Researcher: The target is a DUF7426 family protein from Rhodococcus fascians.

Target sequence: MADFADLDDMNFDLLLPWRGREWLVVEPTAKESERLRMLVFTDEMNGTAEVYEYRKLLGQTWNDLIDAGIGWSQLMHFSRAAMIWFTTTPEAAQHYWHLGKLVTLVDLDMLDTLVEKVSA

Starting minibinder: NNLDDELFLFKAYVLQVYLGKERLERIIREYQEAEDPEEVIRKYKKELKREYGPMSDPMNRFLRRLLRRLRA

Computed backbone of the complex, before any changes:
Amino acid sequence: MADFADLDDMNFDLLLPWRGREWLVVEPTAKESERLRMLVFTDEMNGTAEVYEYRKLLGQTWNDLIDAGIGWSQLMHFSRAAMIWFTTTPEAAQHYWHLGKLVTLVDLDMLDTLVEKVSA
Amino acid sequence: NNLDDELFLFKAYVLQVYLGKERLERIIREYQEAEDPEEVIRKYKKELKREYGPMSDPMNRFLRRLLRRLRA
Repeated sequence: MADFADLDDMNFDLLLPWRGREWLVVEPTAKESERLRMLVFTDEMNGTAEVYEYRKLLGQTWNDLIDAGIGWSQLMHFSRAAMIWFTTTPEAAQHYWHLGKLVTLVDLDMLDTLVEKVSA
Repeated sequence: NNLDDELFLFKAYVLQVYLGKERLERIIREYQEAEDPEEVIRKYKKELKREYGPMSDPMNRFLRRLLRRLRA
């Protein structure tokens, strides 16, 4: 007979490093993650809405990072990595984390033109 | 504008995660070389609907915007 540990005993929260410590992002519900997945490509996901969604996702950690002096670009990178982690894949989130402050399309050989058009 | 540009690139990155680098590059090439670029979009709209269901609708709208920006 198979013996399965209670799933609630497993921890799927995300810990991200900044300034030598780890910062907690609590796993959203499956319903919330699905909502975010559906939202990411929409026109309603704009600059203002984006920030609102990250504040919701990070919860108290959003305020704690701000109180600790995180820069705006760092906060956006942190938030976007967390969003990818819970809506897409952990592997993509780790890759995104290493790309730095800008999402670059350097991994797409044909996208030099896109970077020029967007970055001016 | 800087935040909007970063968001556009972020969405493009997420699109690459879903489609894979090689597939996205192929779609871009097909669109750029097509005599009727809108036919390419219609082709991939059908493919992505089968693969991603309801998410494919906003995904295809963003893909179309990306393709047009790259061609322009």

Modeller: All structures and changes in binding discussed here are computed predictions, with no measurement to confirm them.

Researcher: What does D5L do in the binder's first helix?

Modeller: It is predicted to weaken binding. Asp5 rests against target Val118, and leucine also reaches Val115, but binder Lys21 loses its contacts with target Asp107 and Leu108. That loss may outweigh the added hydrophobic contact.

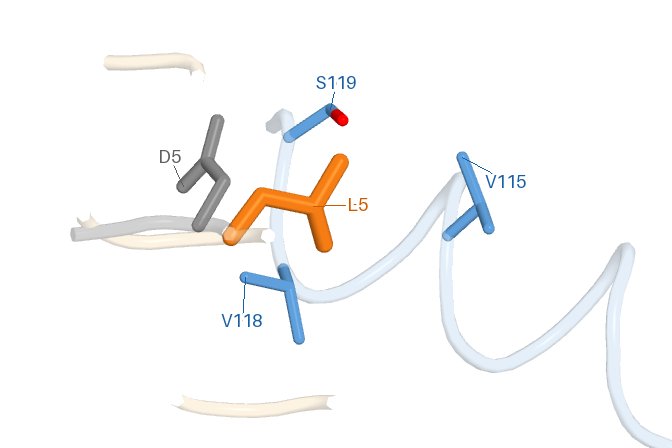
D5L, with the old side chain gray, the new one orange, and target Val115, Val118 and Ser119 blue. In every panel, a dashed line is a polar contact in that particular model; the discussion ignores those that don't recur across predictions.

Researcher: And M59F, in helix 4?

Modeller: Predicted affinity decreases. Both side chains lie against target Phe41, so the ring finds no new partner. Binder Pro58 trades target Thr42 for Met38, perhaps adjusting to the extra bulk.

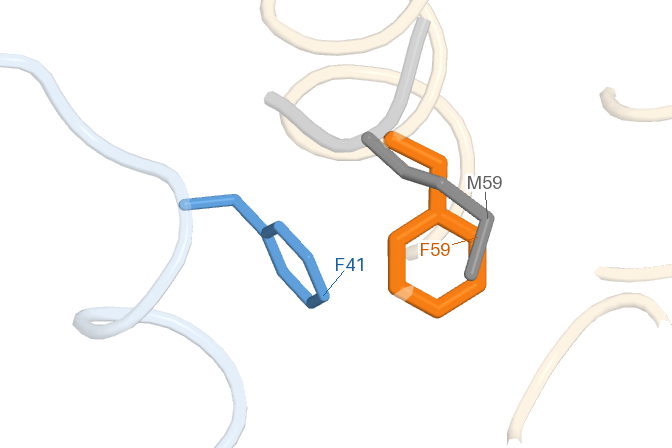
M59F beside target Phe41.

Researcher: What about E6S+P54S+M55A, across helices 1 and 4?

Modeller: Predicted binding is weaker. Glu6's salt bridge to target Arg80 becomes a hydrogen bond, and Ala55 gives up most of methionine's packing against target Arg37 and Met38. Position 54 has little contact to lose. Either loss could matter, but their effects are not separated.

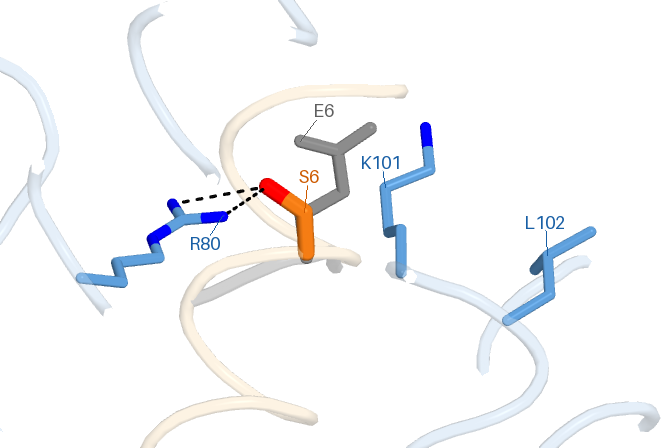
E6S with target Arg80, Lys101 and Leu102.

Researcher: How does Q16R+K21M+M55D fare?

Modeller: It underperforms in silico. Binder positions 16 and 21 loosen against target Leu108, and methionine cannot replace lysine's hydrogen bond to the target's Asp107 backbone. Asp55 keeps target Met38 but loses Arg37.

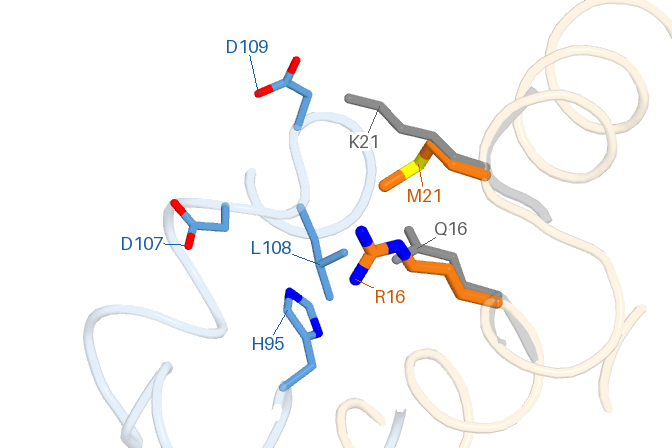
K21M and Q16R with target His95, Asp107, Leu108 and Asp109.

Researcher: What happens with N60T, in helix 4?

Modeller: Predicted affinity increases, and this mutant becomes the working design. Neither residue touches the target consistently. A like-charge pairing between binder Glu25 and target Asp109 disappears, but it also does so in two weaker mutants, so the contacts do not explain the gain.

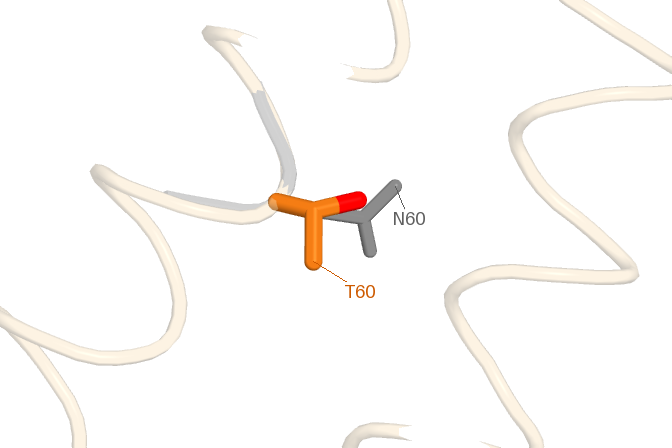
N60T, with no target residue close enough to draw.

Researcher: And A72L, at the binder's C terminus?

Modeller: Predicted binding is much weaker. Ala72's backbone hydrogen-bonds to target Lys117, whereas the mutant cannot be placed reliably on the target, leaving the cause unclear.

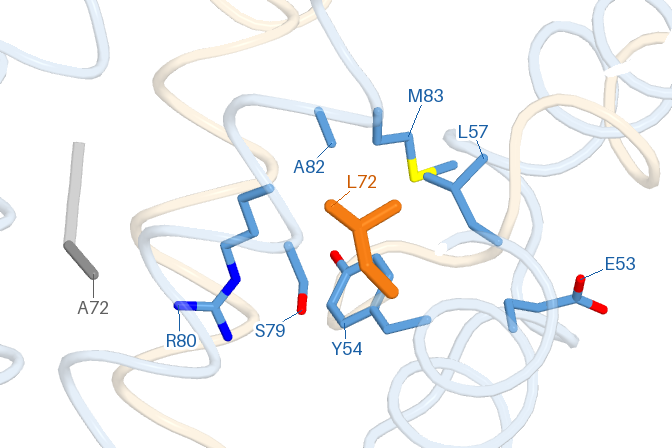
A72L laid onto the earlier design's pose, with target residues including Tyr54, Arg80 and Met83.

Researcher: What does L9G do in helix 1?

Modeller: Predicted affinity falls sharply. Leu9 nestles against target Leu102, Leu114 and Val115, while glycine only grazes Leu102, and the binder shifts. Glycine removes the hydrophobic side chain and may also destabilize the helix.

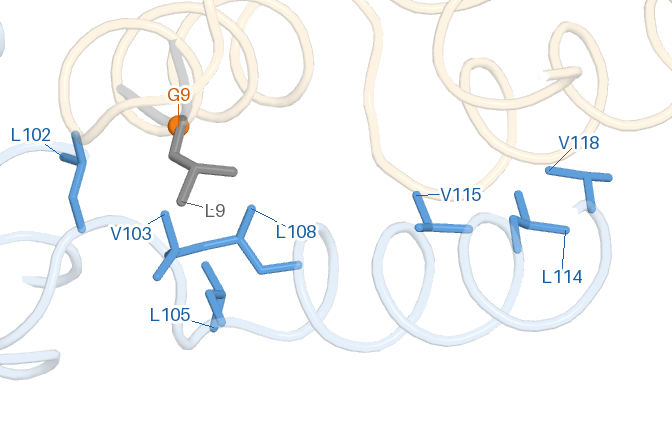
L9G with target residues including Leu102, Leu114 and Val115.

Researcher: And F10L, next door?

Modeller: It is predicted to weaken binding. Phe10 meets target Arg80, Ile84 and Tyr96; leucine exchanges Tyr96 for Met83 and Leu102. Binder Tyr13 also loses its hydrogen bond to target His95 and its packing against Tyr96 and Leu99, suggesting that the phenyl ring supports this aromatic cluster.

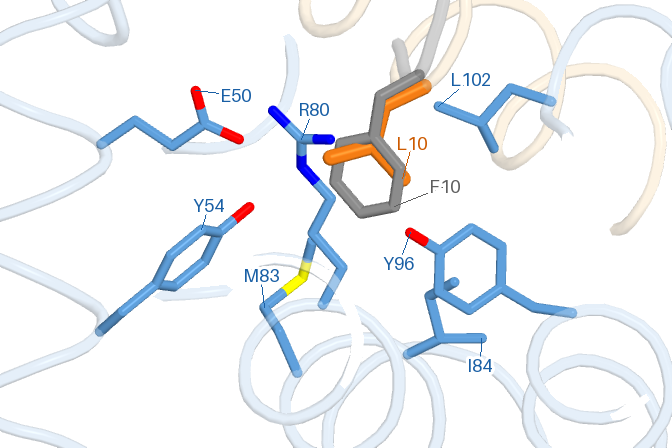
F10L with target residues including Arg80, Met83, Ile84 and Tyr96.

Researcher: How about E6L+K11P+A72Y?

Modeller: It underperforms badly in silico. The binder loses its salt bridge to target Arg80, Lys11's hydrogen bonds to the target backbone at Thr42 and Met45, and the terminal bond to target Lys117. Proline may also distort helix 1, though no single mutation can be blamed.

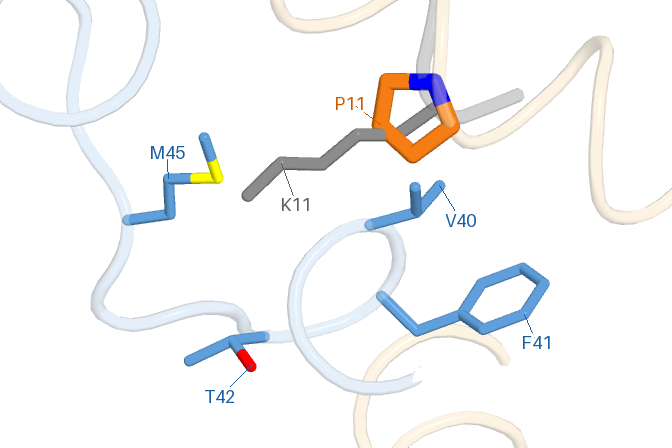
K11P with target Val40, Phe41, Thr42 and Met45.

Researcher: What does K11Q do alone?

Modeller: Predicted affinity decreases. Glutamine bonds to the target's Val40 backbone in place of Thr42 and Met45, and stops packing against Met45. Lysine's longer reach and positive charge probably suit that loop's carbonyl oxygens better.

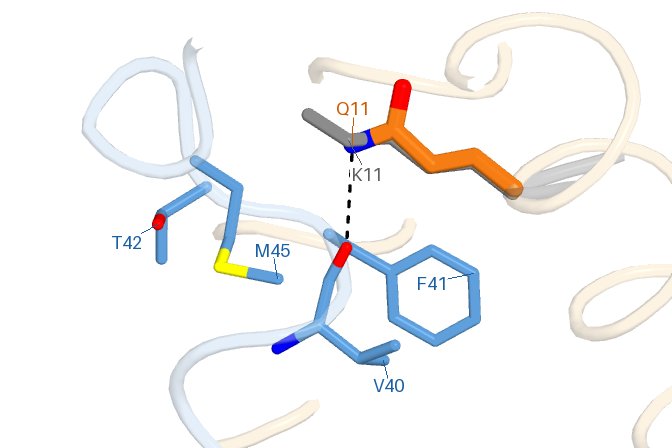
K11Q with target Val40, Phe41, Thr42 and Met45.

Researcher: And M55L, in helix 4?

Modeller: It is predicted to strengthen binding and joins N60T in the working design. Leucine touches the same target residues as methionine: Arg37, Met38 and Phe41. Being less flexible, it may cover that patch at a smaller cost in lost motion.

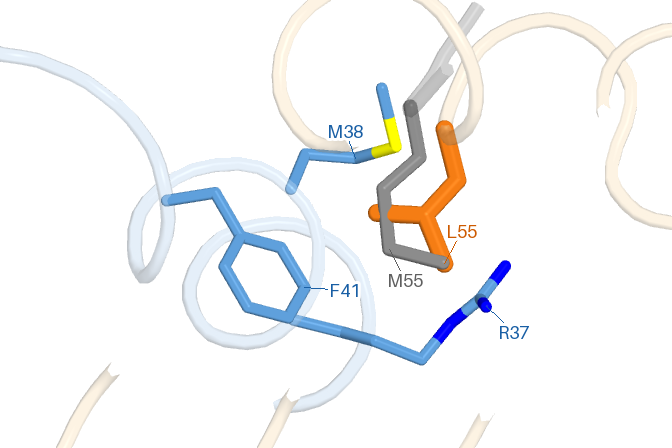
M55L with target Arg37, Met38 and Phe41.

Researcher: What comes of L3P+L7V+R65K?

Modeller: This mutant outperforms the working design in silico, so all three mutations are kept. Pro3 still touches target Gly47, Lys65 preserves the salt bridge to target Asp43, and Val7 adds target Met45 to Asn46 and Glu50. Binder Phe10 and Lys11 also gain packing. Helix 1 may sit more snugly, but the credit belongs to the combination.

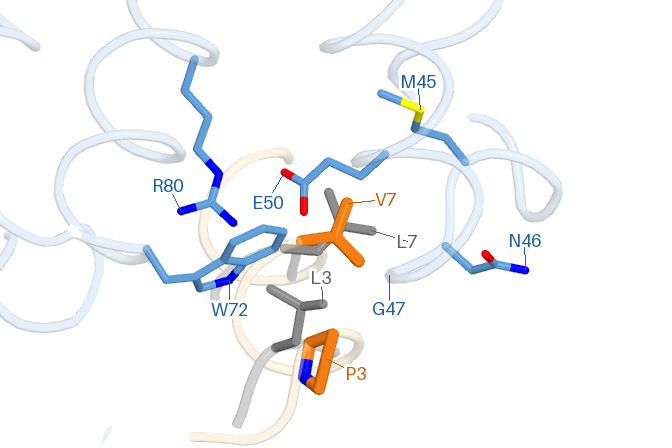
L7V and L3P with target residues including Met45, Asn46, Gly47 and Glu50.

Researcher: And E6S+V7L+L9A, all in helix 1?

Modeller: Predicted binding is weaker. Serine again reduces the salt bridge with target Arg80 to a hydrogen bond, Leu7 loses target Met45, and Ala9 falls short of target Leu114 and Val115. Any of these could contribute.

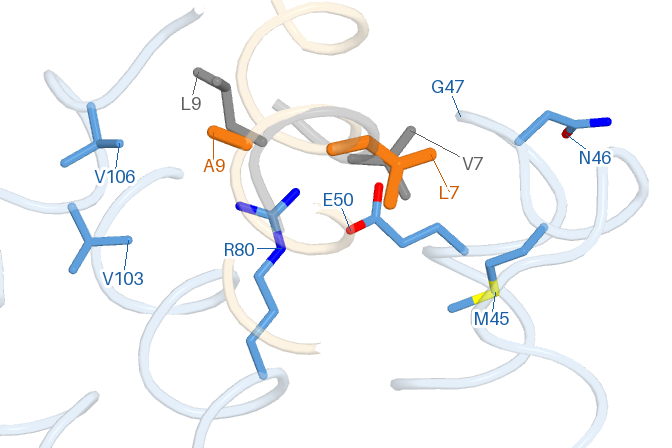
V7L and L9A with target residues including Met45, Asn46, Glu50 and Val103.

Researcher: What about L9Y+P54W+P58F?

Modeller: Predicted affinity drops steeply. Tyr9 loses leucine's contacts with target Leu114 and Val115. In helix 4, Trp54 settles against target Glu34 and Met38, while Phe58 leaves target Phe41 for Met38 and Thr42. Binder Lys11 and Leu55 lose Phe41 too, so the new contacts apparently cannot make up for the old.

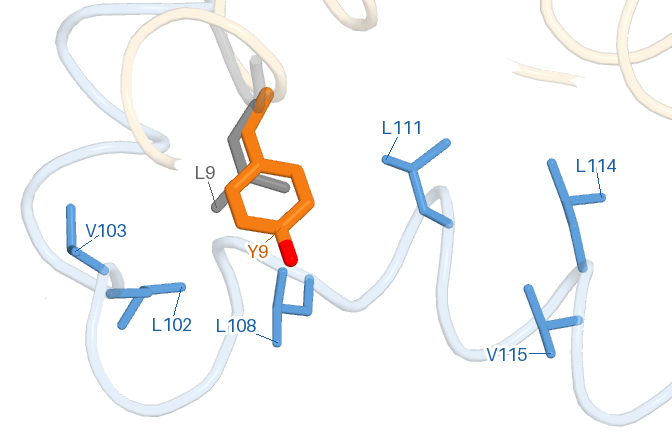
L9Y with target residues including Leu108, Leu114 and Val115.

Researcher: How does V7A+F62L+R71L do?

Modeller: It is predicted to weaken binding greatly. Ala7 keeps target Asn46 but loses Met45 and Glu50. Leu62 still meets target Phe41, though without an aromatic ring, and position 71 loses only a glancing contact with target Lys117. Reduced packing at binder positions 7 and 62 is a plausible cause.

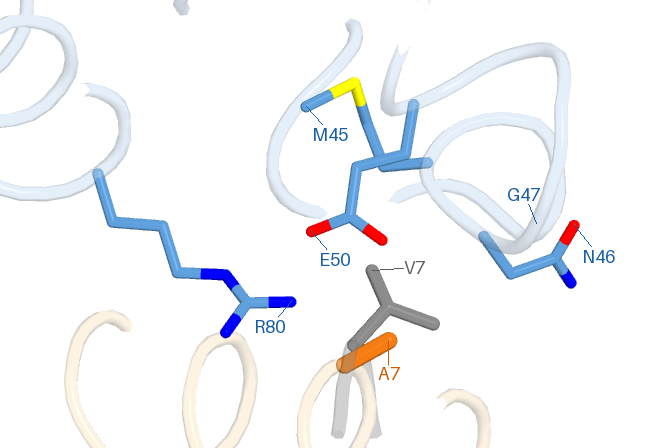
V7A with target residues including Met45, Asn46 and Glu50.

Researcher: And D4G, near the start of helix 1?

Modeller: Predicted binding is far weaker. Asp4 hydrogen-bonds to the backbone of target Gly47, whereas glycine merely brushes Asn46, and binder Val7 loses its own contact with Asn46. Aspartate probably pins this end of the helix to the target.

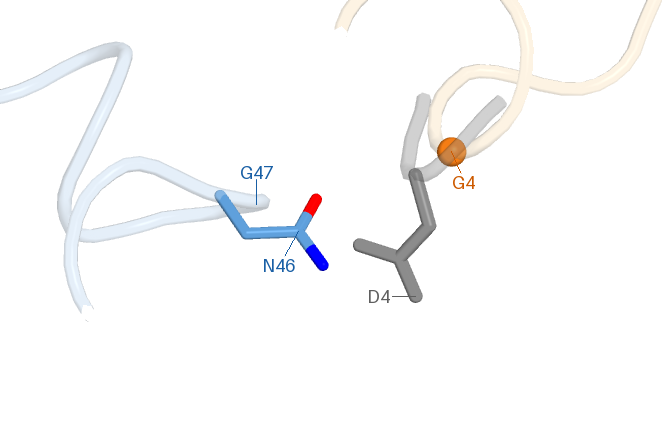
D4G with target Asn46 and Gly47.

Researcher: What does A72Q do?

Modeller: Predicted affinity is about the same, so Ala72 stays. Both residues bond to target Lys117 through their backbone, an interaction that does not directly involve the side chain.

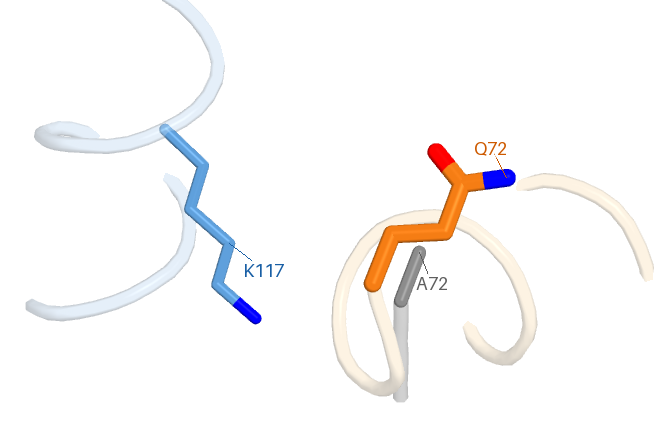
A72Q beside target Lys117.

Researcher: And D5F?

Modeller: Predicted binding is essentially unchanged, and Asp5 is retained. Phenylalanine keeps target Val118 and adds Leu114, but binder Leu9 loses Leu114, so the two effects may cancel.

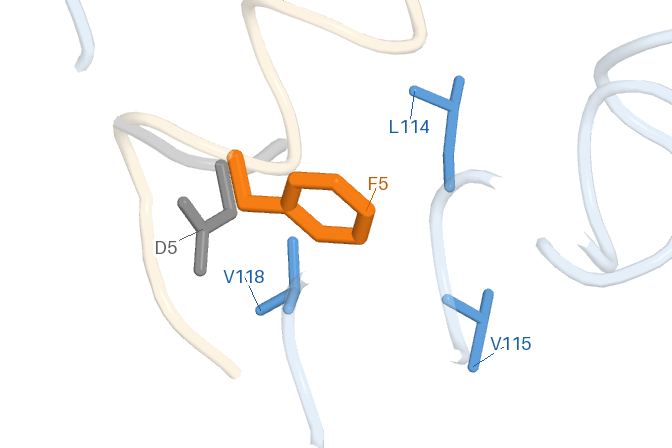
D5F with target Leu114, Val115 and Val118.

Researcher: What about D4E+L55H+L66K?

Modeller: It underperforms severely in silico, with no reliable placement on the target. In the working design, Asp4 bonds to target Gly47, Leu55 covers the patch around target Phe41, and Leu66 meets target Leu114. Polar replacements may suit those hydrophobic sites poorly, but the new contacts are unknown.

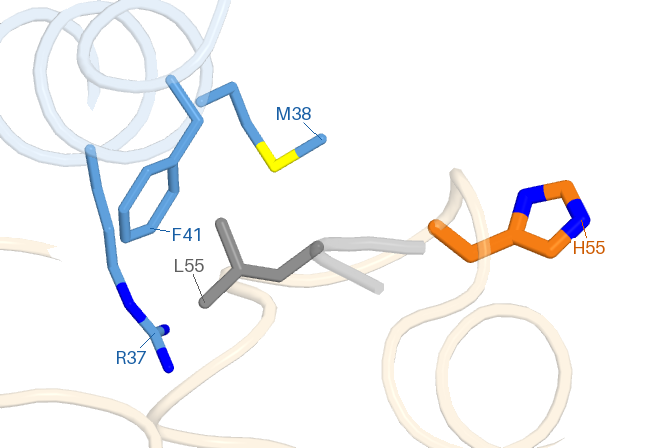
L55H laid onto the earlier design's pose, with target Arg37, Met38 and Phe41.

Researcher: Which design is best overall?

Modeller: The one carrying L3P+L7V+M55L+N60T+R65K. Its predicted binding is far stronger than the starting design's, and its interface is modelled with confidence.

Final design: NNPDDEVFLFKAYVLQVYLGKERLERIIREYQEAEDPEEVIRKYKKELKREYGPLSDPMTRFLRKLLRRLRA

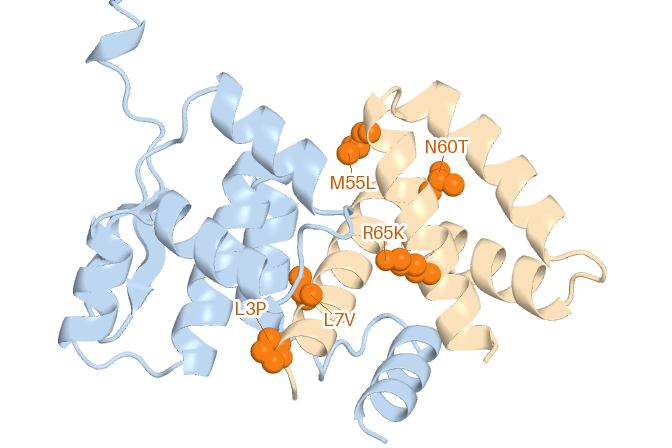
The final complex, with the target pale blue, the binder pale orange and the side chains that differ from the start as orange spheres.

Researcher: What does this target want from a binder?

Modeller: The predictions favor a first helix that combines polar anchors with fitted hydrophobic side chains. The binder's anchors are Asp4 for the target's Gly47 backbone, Lys11 for the Thr42 and Met45 backbone, and probably Glu6 for target Arg80. Binder Leu9 supplies aliphatic bulk against target Leu114 and Val115, while the rings of binder Phe10 and Tyr13 cover the region around target Ile84.

In helix 4, they favor hydrophobic residues around target Phe41, namely Leu55, Pro58, Met59 and Phe62, with a positive charge retained at 65 opposite target Asp43. Binder Thr60 helps without steady contact, and Pro3, Val7 and Lys65 are supported only as a group.

They disfavor glycine at binder positions 4 and 9, leucine at 10 and glutamine at 11. Extra hydrophobic bulk is no shortcut either: at binder positions 5, 59 and 72, it leaves predicted affinity unchanged at best.